The site on this DUF4870 domain-containing protein, from a Chloroflexota bacterium, is a largely helical surface where aliphatic and aromatic side chains mix with charged ones. A binder has to displace water from that surface and match its shape without leaving buried polar groups unpaired. The candidate here is a 64-residue minibinder.

Target sequence: MENKSELIEQLQSLIAIKILHAIALSFSFLYGPLTGLAWIIICLKNKKFEWDASTNTINFTALVVFLVLVWTKRLLDKKIETIKSKLAG

Starting binder sequence: PFKFLAYPAKVFMQDDEELVMEKPFEAMGRTLAKVADRADEVEGPEDAYRVVGESGDEVARELQ

Here is the predicted structure of the unmutated complex.
């Protein structure tokens, strides 16, 4: 039986998922930690804490999503490495 | 607000976990420093998004 063909197909599917996952990571990074920290810095420099509840909610939600995606990236990369190791061996 | 999505996406495709986290955080730090220099230009949320986007684009071009 040709396990290599099965493993190659699985690897191709995981790489496609990794590309989509990387795009999601990029969006969550831009709207989560980057814009959130920038807003906090601006408020501190202007010595005014004018908070928009909607803006804070979006930044906090994106931060949580970013952290979840960072964690799942490790799981995805580990699975890809396992399949690559099976192909080499 | 960020026109150069390709830079962070390219970085997140890399397998090295240390490199993946180091490069986005370096770009973030430089962007925030530029934003801090322009904080007095910001009167409301629209100005904040514009300043952040422009600063991020400058950093992305510098890192190419």
């Amino acid at each position: 039986m040709e396990n290599k063909s099965e493993l190659i197909e699985q690897l191709q599917s995981l790489i496609a998922i990794k590309i989509l996952h990387a795009i999601a990571l990029s969006f969550s990074f831009l709207y989560g930690p980057l814009t959130g920290l920038a807003w906090i810095i601006i408020c501190l420099k202007n010595k005014k804490f004018e908070w928009d509840a909607s803006t804070n909610t979006i930044n906090f939600t994106a931060l949580v999503v970013f952290l979840v995606l960072v964690w799942t990236k490790r799981l995805l990369d580990k699975k890809i490495e396992t399949i690559k190791s099976k192909l080499a061996g | 607000p960020f026109k150069f999505l390709a830079y962070p996406a390219k970085v997140f495709m890399q397998d090295d976990e240390e490199l993946v986290m180091e490069k986005p955080f370096e770009a973030m730090g430089r962007t925030l420093a530029k934003v801090a220099d322009r904080a007095d230009e910001v009167e409301g949320p629209e100005d904040a998004y514009r300043v952040v986007g422009e600063s991020g684009d400058e950093v992305a071009r510098e890192l190419q």

All structures and outcomes are computed rather than measured, and each effect comes from comparing predicted interfaces. Every trial edits the parent sequence, meaning the best design up to that point.

## Trial 1: Ala36Glu

Ala36Glu adds a negative charge to the binder's second helix. The starting design has no reliable placement on the target, so the contacts of Ala36 are unknown. Predicted affinity is essentially unaltered, and the edit is not kept. The variant cannot be placed reliably either.

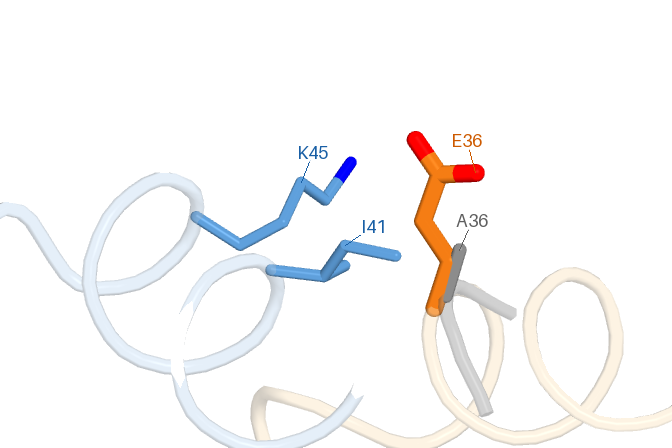
Ala36Glu beside target Ile41 and Lys45, with the old side chain in gray, the new one in orange and target residues in blue. These views use one predicted model apiece and draw its polar contacts as dashes; the text counts only contacts that most of the models share.

## Trial 2: Leu32Phe

Leu32Phe puts an aromatic ring in the second helix, replacing a leucine with no established partners. With this edit the modelled interaction is undermined, and the parent sequence stands. The docking remains uncertain, so contacts cannot explain the loss.

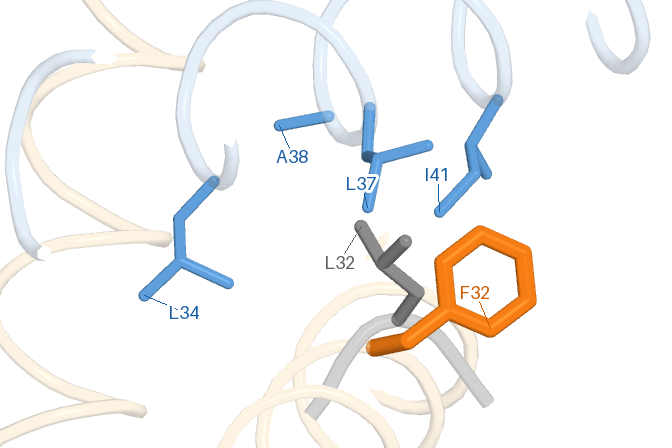
Leu32Phe with target Leu34, Leu37, Ala38 and Ile41.

## Trial 3: Leu5Val/Pro45Asp

Leu5Val/Pro45Asp shortens a side chain in the first helix and adds an acid to the third, both at positions with unknown contacts. The predicted outcome is a loss of affinity, and both edits are dropped. No dependable pose emerges, and the two effects cannot be separated.

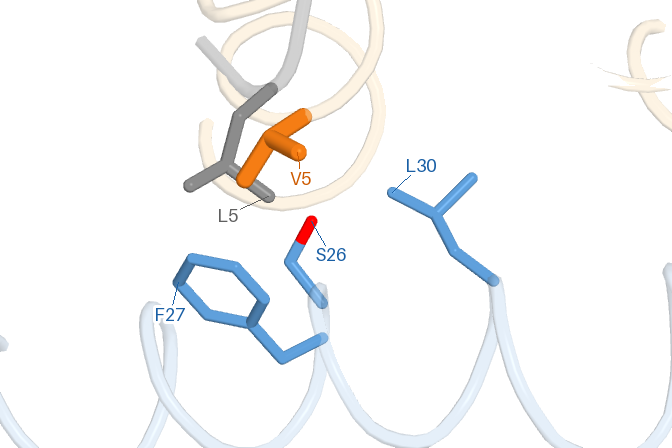
Leu5Val with target Ser26, Phe27 and Leu30.

## Trial 4: Asp15Glu/Ala39Ile

Asp15Glu/Ala39Ile lengthens an acidic loop residue and adds branched bulk to the second helix. Neither original residue has assignable contacts. The change is predicted to hurt binding and is discarded. The complex is still unresolved, and either edit could be responsible.

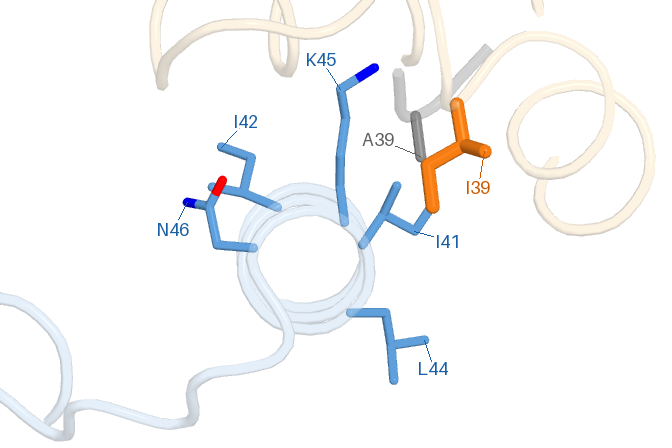
Ala39Ile with target Ile41, Ile42, Lys45 and Asn46.

## Trial 5: Phe2Tyr/Phe12Gln

Phe2Tyr/Phe12Gln replaces two first-helix phenylalanines, whose partners are undetermined, with more polar residues. The computed effect is to weaken binding, so both phenylalanines stay. Lost nonpolar surface may be the cause, but there is no trustworthy pose to confirm it or to single out one edit.

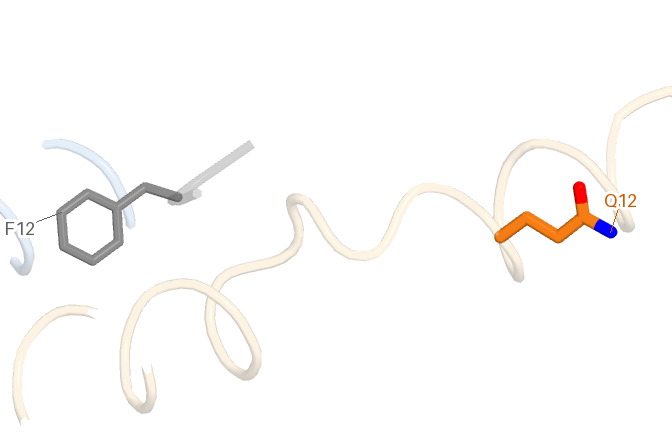
Phe12Gln, with the old binder laid onto the new pose and no target residue near enough to draw.

## Trial 6: Leu32Gln

Leu32Gln swaps the second-helix leucine, still without known contacts, for a polar amide. The edit appears detrimental to predicted binding and is left behind. The variant has no settled position on the target, so the structural cause is unknown.

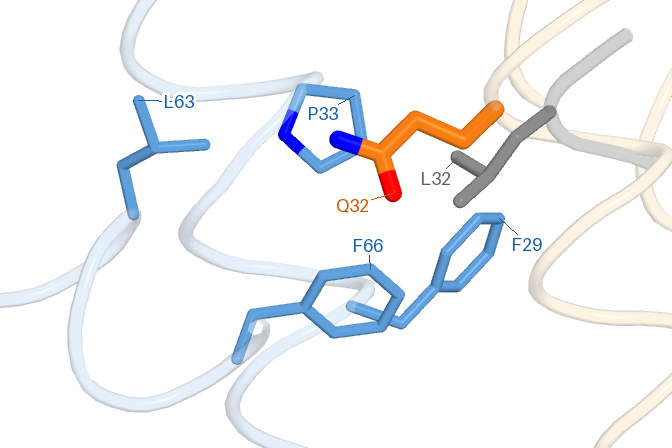
Leu32Gln, with the old binder laid onto the new pose, near target Phe29, Pro33, Leu63 and Phe66.

## Trial 7: Ala39Lys

Ala39Lys puts a long, positive side chain in the second helix, where the alanine's neighbours on the target are undefined. Predicted affinity is compromised, and alanine is retained. No reliable contacts emerge. Both variants that enlarge this residue fare worse, which may reflect limited room, though only this one isolates the position.

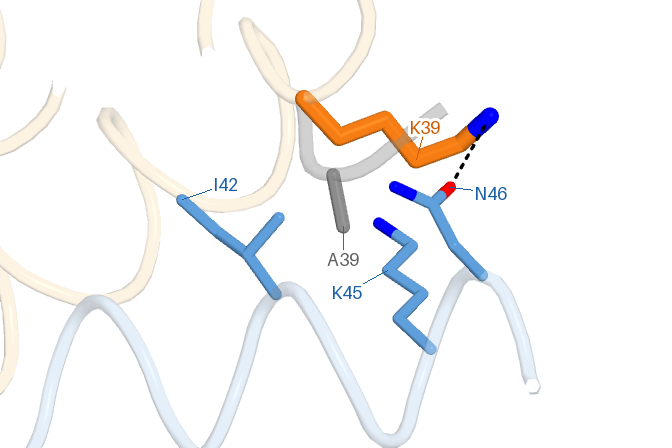
Ala39Lys with target Ile42, Lys45 and Asn46.

## Trial 8: Leu5Phe

Leu5Phe enlarges a nonpolar first-helix residue whose contacts are unknown. The modelled interaction is largely undisturbed, and the parent sequence keeps leucine. Placement stays uncertain, so a larger hydrophobic group here seems insufficient to anchor the binder.

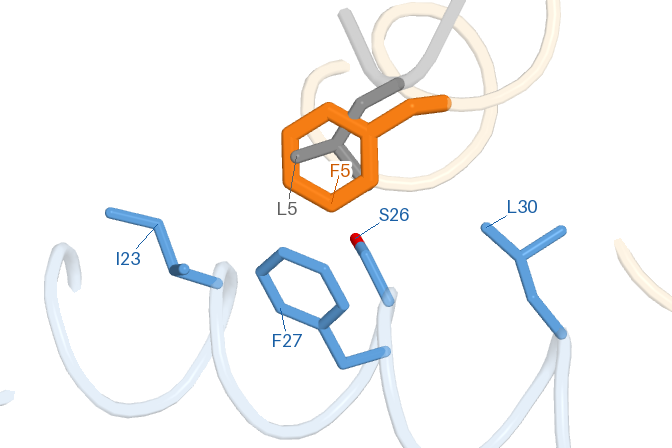
Leu5Phe with target Ile23, Ser26, Phe27 and Leu30.

## Trial 9: Pro24Ala/Ala48Met

Pro24Ala/Ala48Met removes a proline from the second helix and adds a long, flexible nonpolar side chain to the third. Neither old residue has established contacts. The prediction is a large gain of affinity, and this variant becomes the parent sequence.

The binder now adopts a well-defined pose. Its Ala24 rests against target Phe29, and its Met48 reaches target Thr35 and Ile42. Alanine restores the backbone NH that proline lacks and may let the helix sit more regularly, while methionine can plausibly span a gap that alanine cannot. Because the edits arrive together, neither can be given the credit alone.

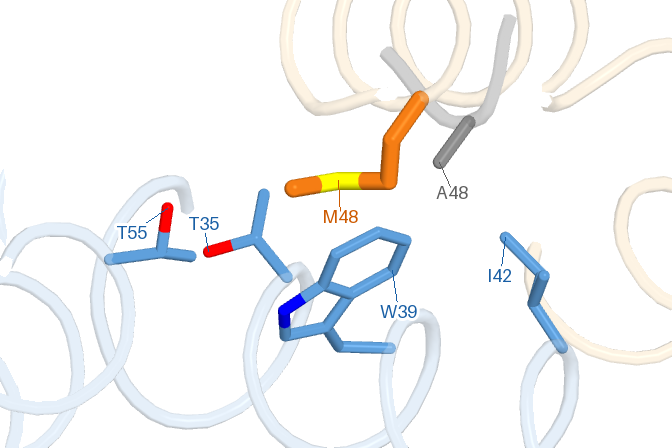
Ala48Met with target Thr35, Trp39, Ile42 and Thr55.

## Trial 10: Leu32Tyr

Leu32Tyr alters a second-helix residue that now lies against target Leu34, Leu37, Ala38 and Ile41. The change helps predicted binding and is carried forward.

Tyr32 keeps those contacts and hydrogen-bonds to the backbone of target Pro33 and Leu34. Elsewhere, binder Phe2, Val35 and Pro45 pick up target Leu34, Ala38 and Asp52, respectively, while binder Met21, Met28 and Met48 lose target Val70, Leu37 and Ile42. The likely advantage is a ring that preserves nonpolar packing while its hydroxyl finds a polar partner. Phenylalanine and glutamine each offer only part of that chemistry, although their trials use an earlier parent sequence and are not clean comparisons.

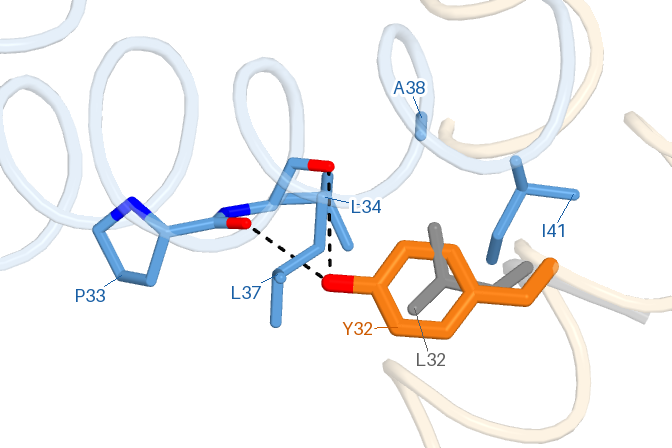
Leu32Tyr with target Pro33, Leu34, Leu37, Ala38 and Ile41.

## Trial 11: Phe12His/Tyr49Met

Phe12His/Tyr49Met changes two aromatic residues. In the first helix, Phe12 nestles among target Ala22, Leu25, Ser26, Phe29 and Phe66. In the third, Tyr49 meets target Tyr31, Thr35 and Thr55. The pair is expected to weaken binding greatly and is rejected.

The binder no longer docks in a reliable way. A smaller, more polar histidine probably suits the mostly nonpolar pocket poorly, but losing the tyrosine ring could also contribute.

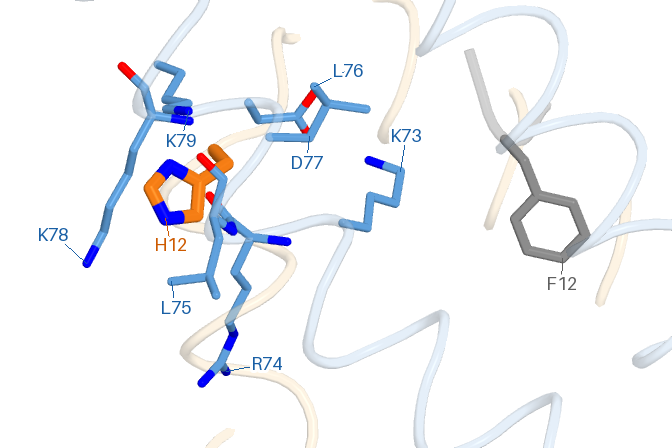
Phe12His, with the variant laid onto the earlier design's pose, near target Lys73, Arg74, Leu76 and Asp77.

## Trial 12: Thr31Glu/Val42Leu

Thr31Glu/Val42Leu alters a second-helix threonine touching target Leu34 and a loop valine touching target Ile42. The combination appears highly detrimental to modelled binding, and the parent sequence is unchanged.

The pose becomes too uncertain to assign new contacts. A charge beside the target's leucine could be costly, as could extra bulk in the binder's loop, and this trial cannot distinguish the two.

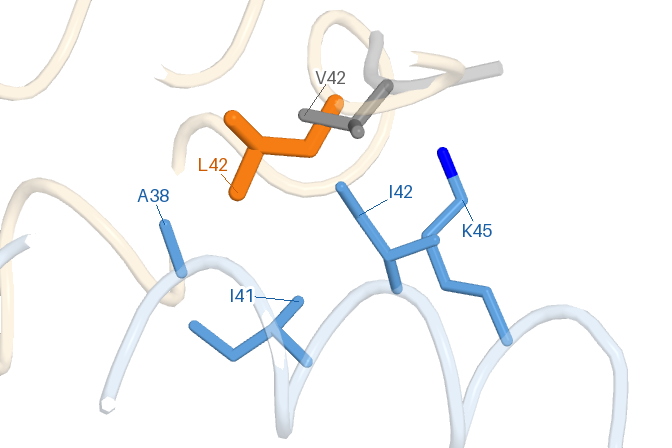
Val42Leu with target Ala38, Ile41, Ile42 and Lys45.

## Trial 13: Phe12Tyr

Phe12Tyr adds just a hydroxyl to the ring that contacts target Ala22, Leu25, Ser26, Phe29 and Phe66. Predicted affinity is severely compromised, so phenylalanine stays.

The defined pose disappears, this time through a single edit. The pocket probably lacks either the room or a hydrogen-bond partner for the hydroxyl. A preference for a plain nonpolar ring also fits the losses in the paired trials that put glutamine or histidine here.

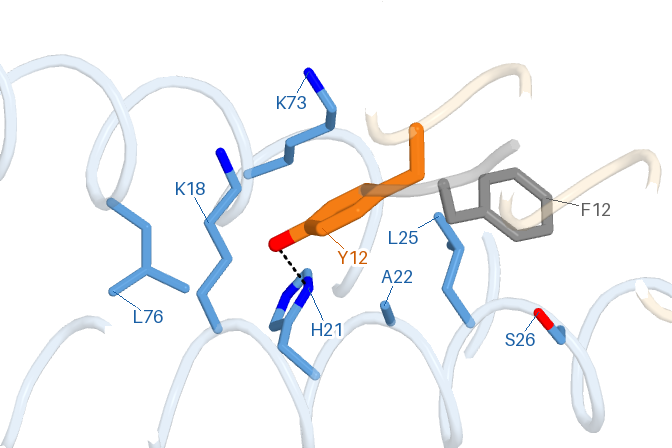
Phe12Tyr with target residues including Ala22, Leu25, Ser26 and Lys73.

## Trial 14: Pro8Met

Pro8Met replaces a first-helix proline that touches target Ser26. The modelled interaction is reinforced, and the edit joins the parent sequence.

Met8 keeps the contact with target Ser26 and extends to target Phe29. Binder Phe4 now engages target Phe29, Leu30 and Leu34, while binder Phe2 releases target Leu30, Tyr31 and Leu34. The gain may come both from methionine's reach and from a rearrangement at the start of the helix once proline is gone.

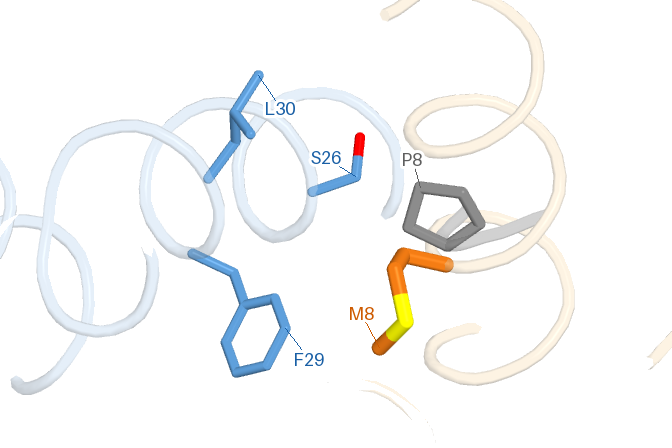
Pro8Met with target Ser26, Phe29 and Leu30.

## Trial 15: Met8Leu

Met8Leu substitutes a shorter, branched side chain for the methionine lying against target Ser26 and Phe29. The predicted outcome is a loss of affinity, and methionine is retained.

Leu8 touches the same residues, and a backbone hydrogen bond appears between binder Ala9 and target Ser26. However, binder Phe4, Met28 and Val52 lose their respective contacts with target Phe29, Pro33 and Leu34. Methionine's flexible chain may let the surrounding interface settle more closely, which suggests that side-chain shape matters here beyond the absence of proline.

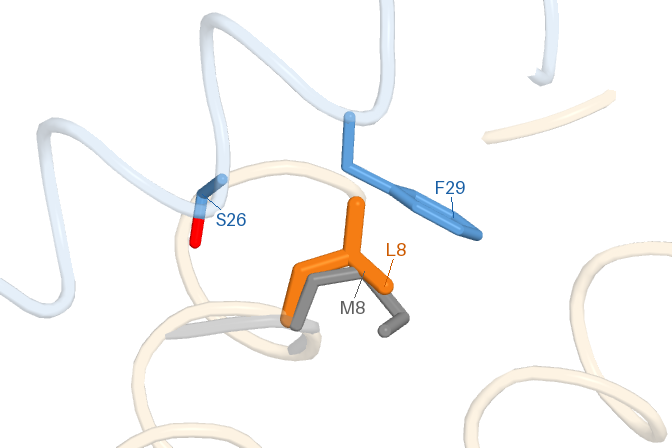
Met8Leu with target Ser26 and Phe29.

## Trial 16: Ala36Trp

Ala36Trp puts a bulky ring at a second-helix position that makes a backbone hydrogen bond to target Lys45. The change is about neutral for predicted binding and is not adopted.

Trp36 preserves that bond and adds packing against target Ile41 and Lys45, with no evident benefit. Together with the neutral glutamate result, this suggests a tolerant position where the side chain matters little.

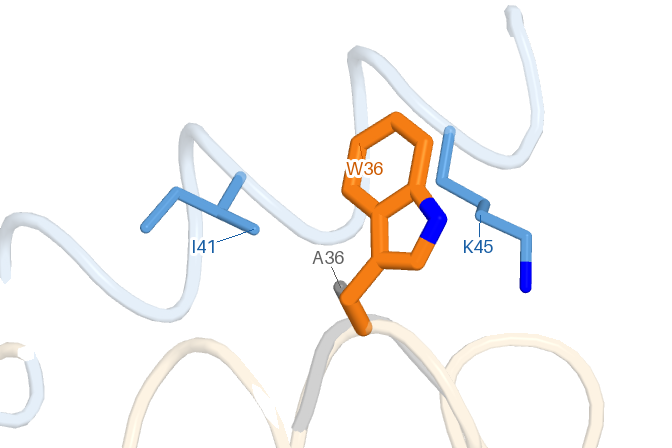
Ala36Trp with target Ile41 and Lys45.

## Trial 17: Glu17Ile

Glu17Ile puts a nonpolar residue in place of a second-helix glutamate that forms a salt bridge with target Arg74. The edit leaves computed binding much as it is, and the parent sequence stands.

Ile17 makes no consistent target contact. Binder Phe12 gains a backbone hydrogen bond to target Lys73, while binder Met28 loses target Pro33. The salt bridge may contribute little, as is common for ion pairs exposed to water, or the other changes may offset its loss.

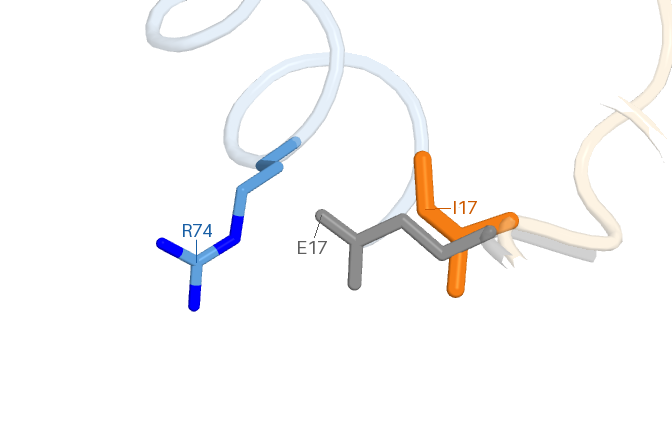
Glu17Ile with target Arg74.

## What this target wants

The best design overall is Pro8Met/Pro24Ala/Leu32Tyr/Ala48Met, which has a confidently modelled interface and is predicted to bind far better than the start.

Final binder sequence: PFKFLAYMAKVFMQDDEELVMEKAFEAMGRTYAKVADRADEVEGPEDMYRVVGESGDEVARELQ

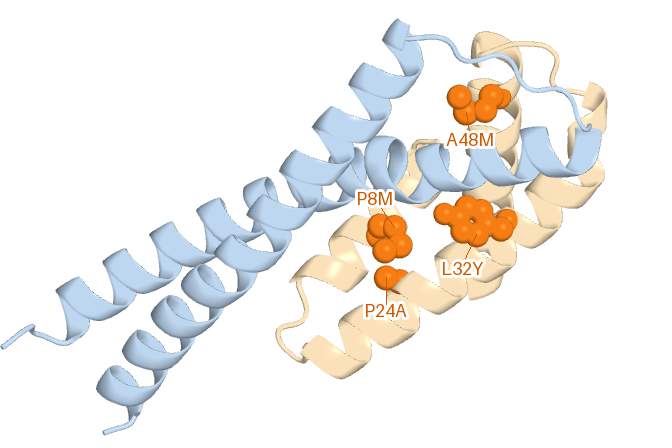
The whole final complex, with the target in pale blue, the binder in pale orange and side chains that differ from the start as orange spheres.

The predictions favor broad nonpolar coverage from all three binder helices. In the first, they favor phenylalanine at position 12, against target Ala22, Leu25, Phe29 and Phe66, and flexible methionine at position 8, against target Ser26 and Phe29. At binder position 32 they favor tyrosine, which combines packing with hydrogen bonding to the target backbone. Binder Ala24 and Met48 are supported as a pair, with the alanine on target Phe29 and the methionine finally on target Thr35 and Trp39.

The predictions argue against added polarity at binder position 12, leucine at position 8 and a return to proline there. With less certainty, they favor keeping binder Ala39 small and preserving Thr31, Val42 and Tyr49, the last three having been changed only in paired edits. Extra bulk at binder position 36 brings no predicted gain, and the salt bridge from position 17 appears dispensable. Added contact alone is therefore a poor guide: the modelled site favors side chains that fit without displacing their neighbours, and hydroxyls placed where a partner is available.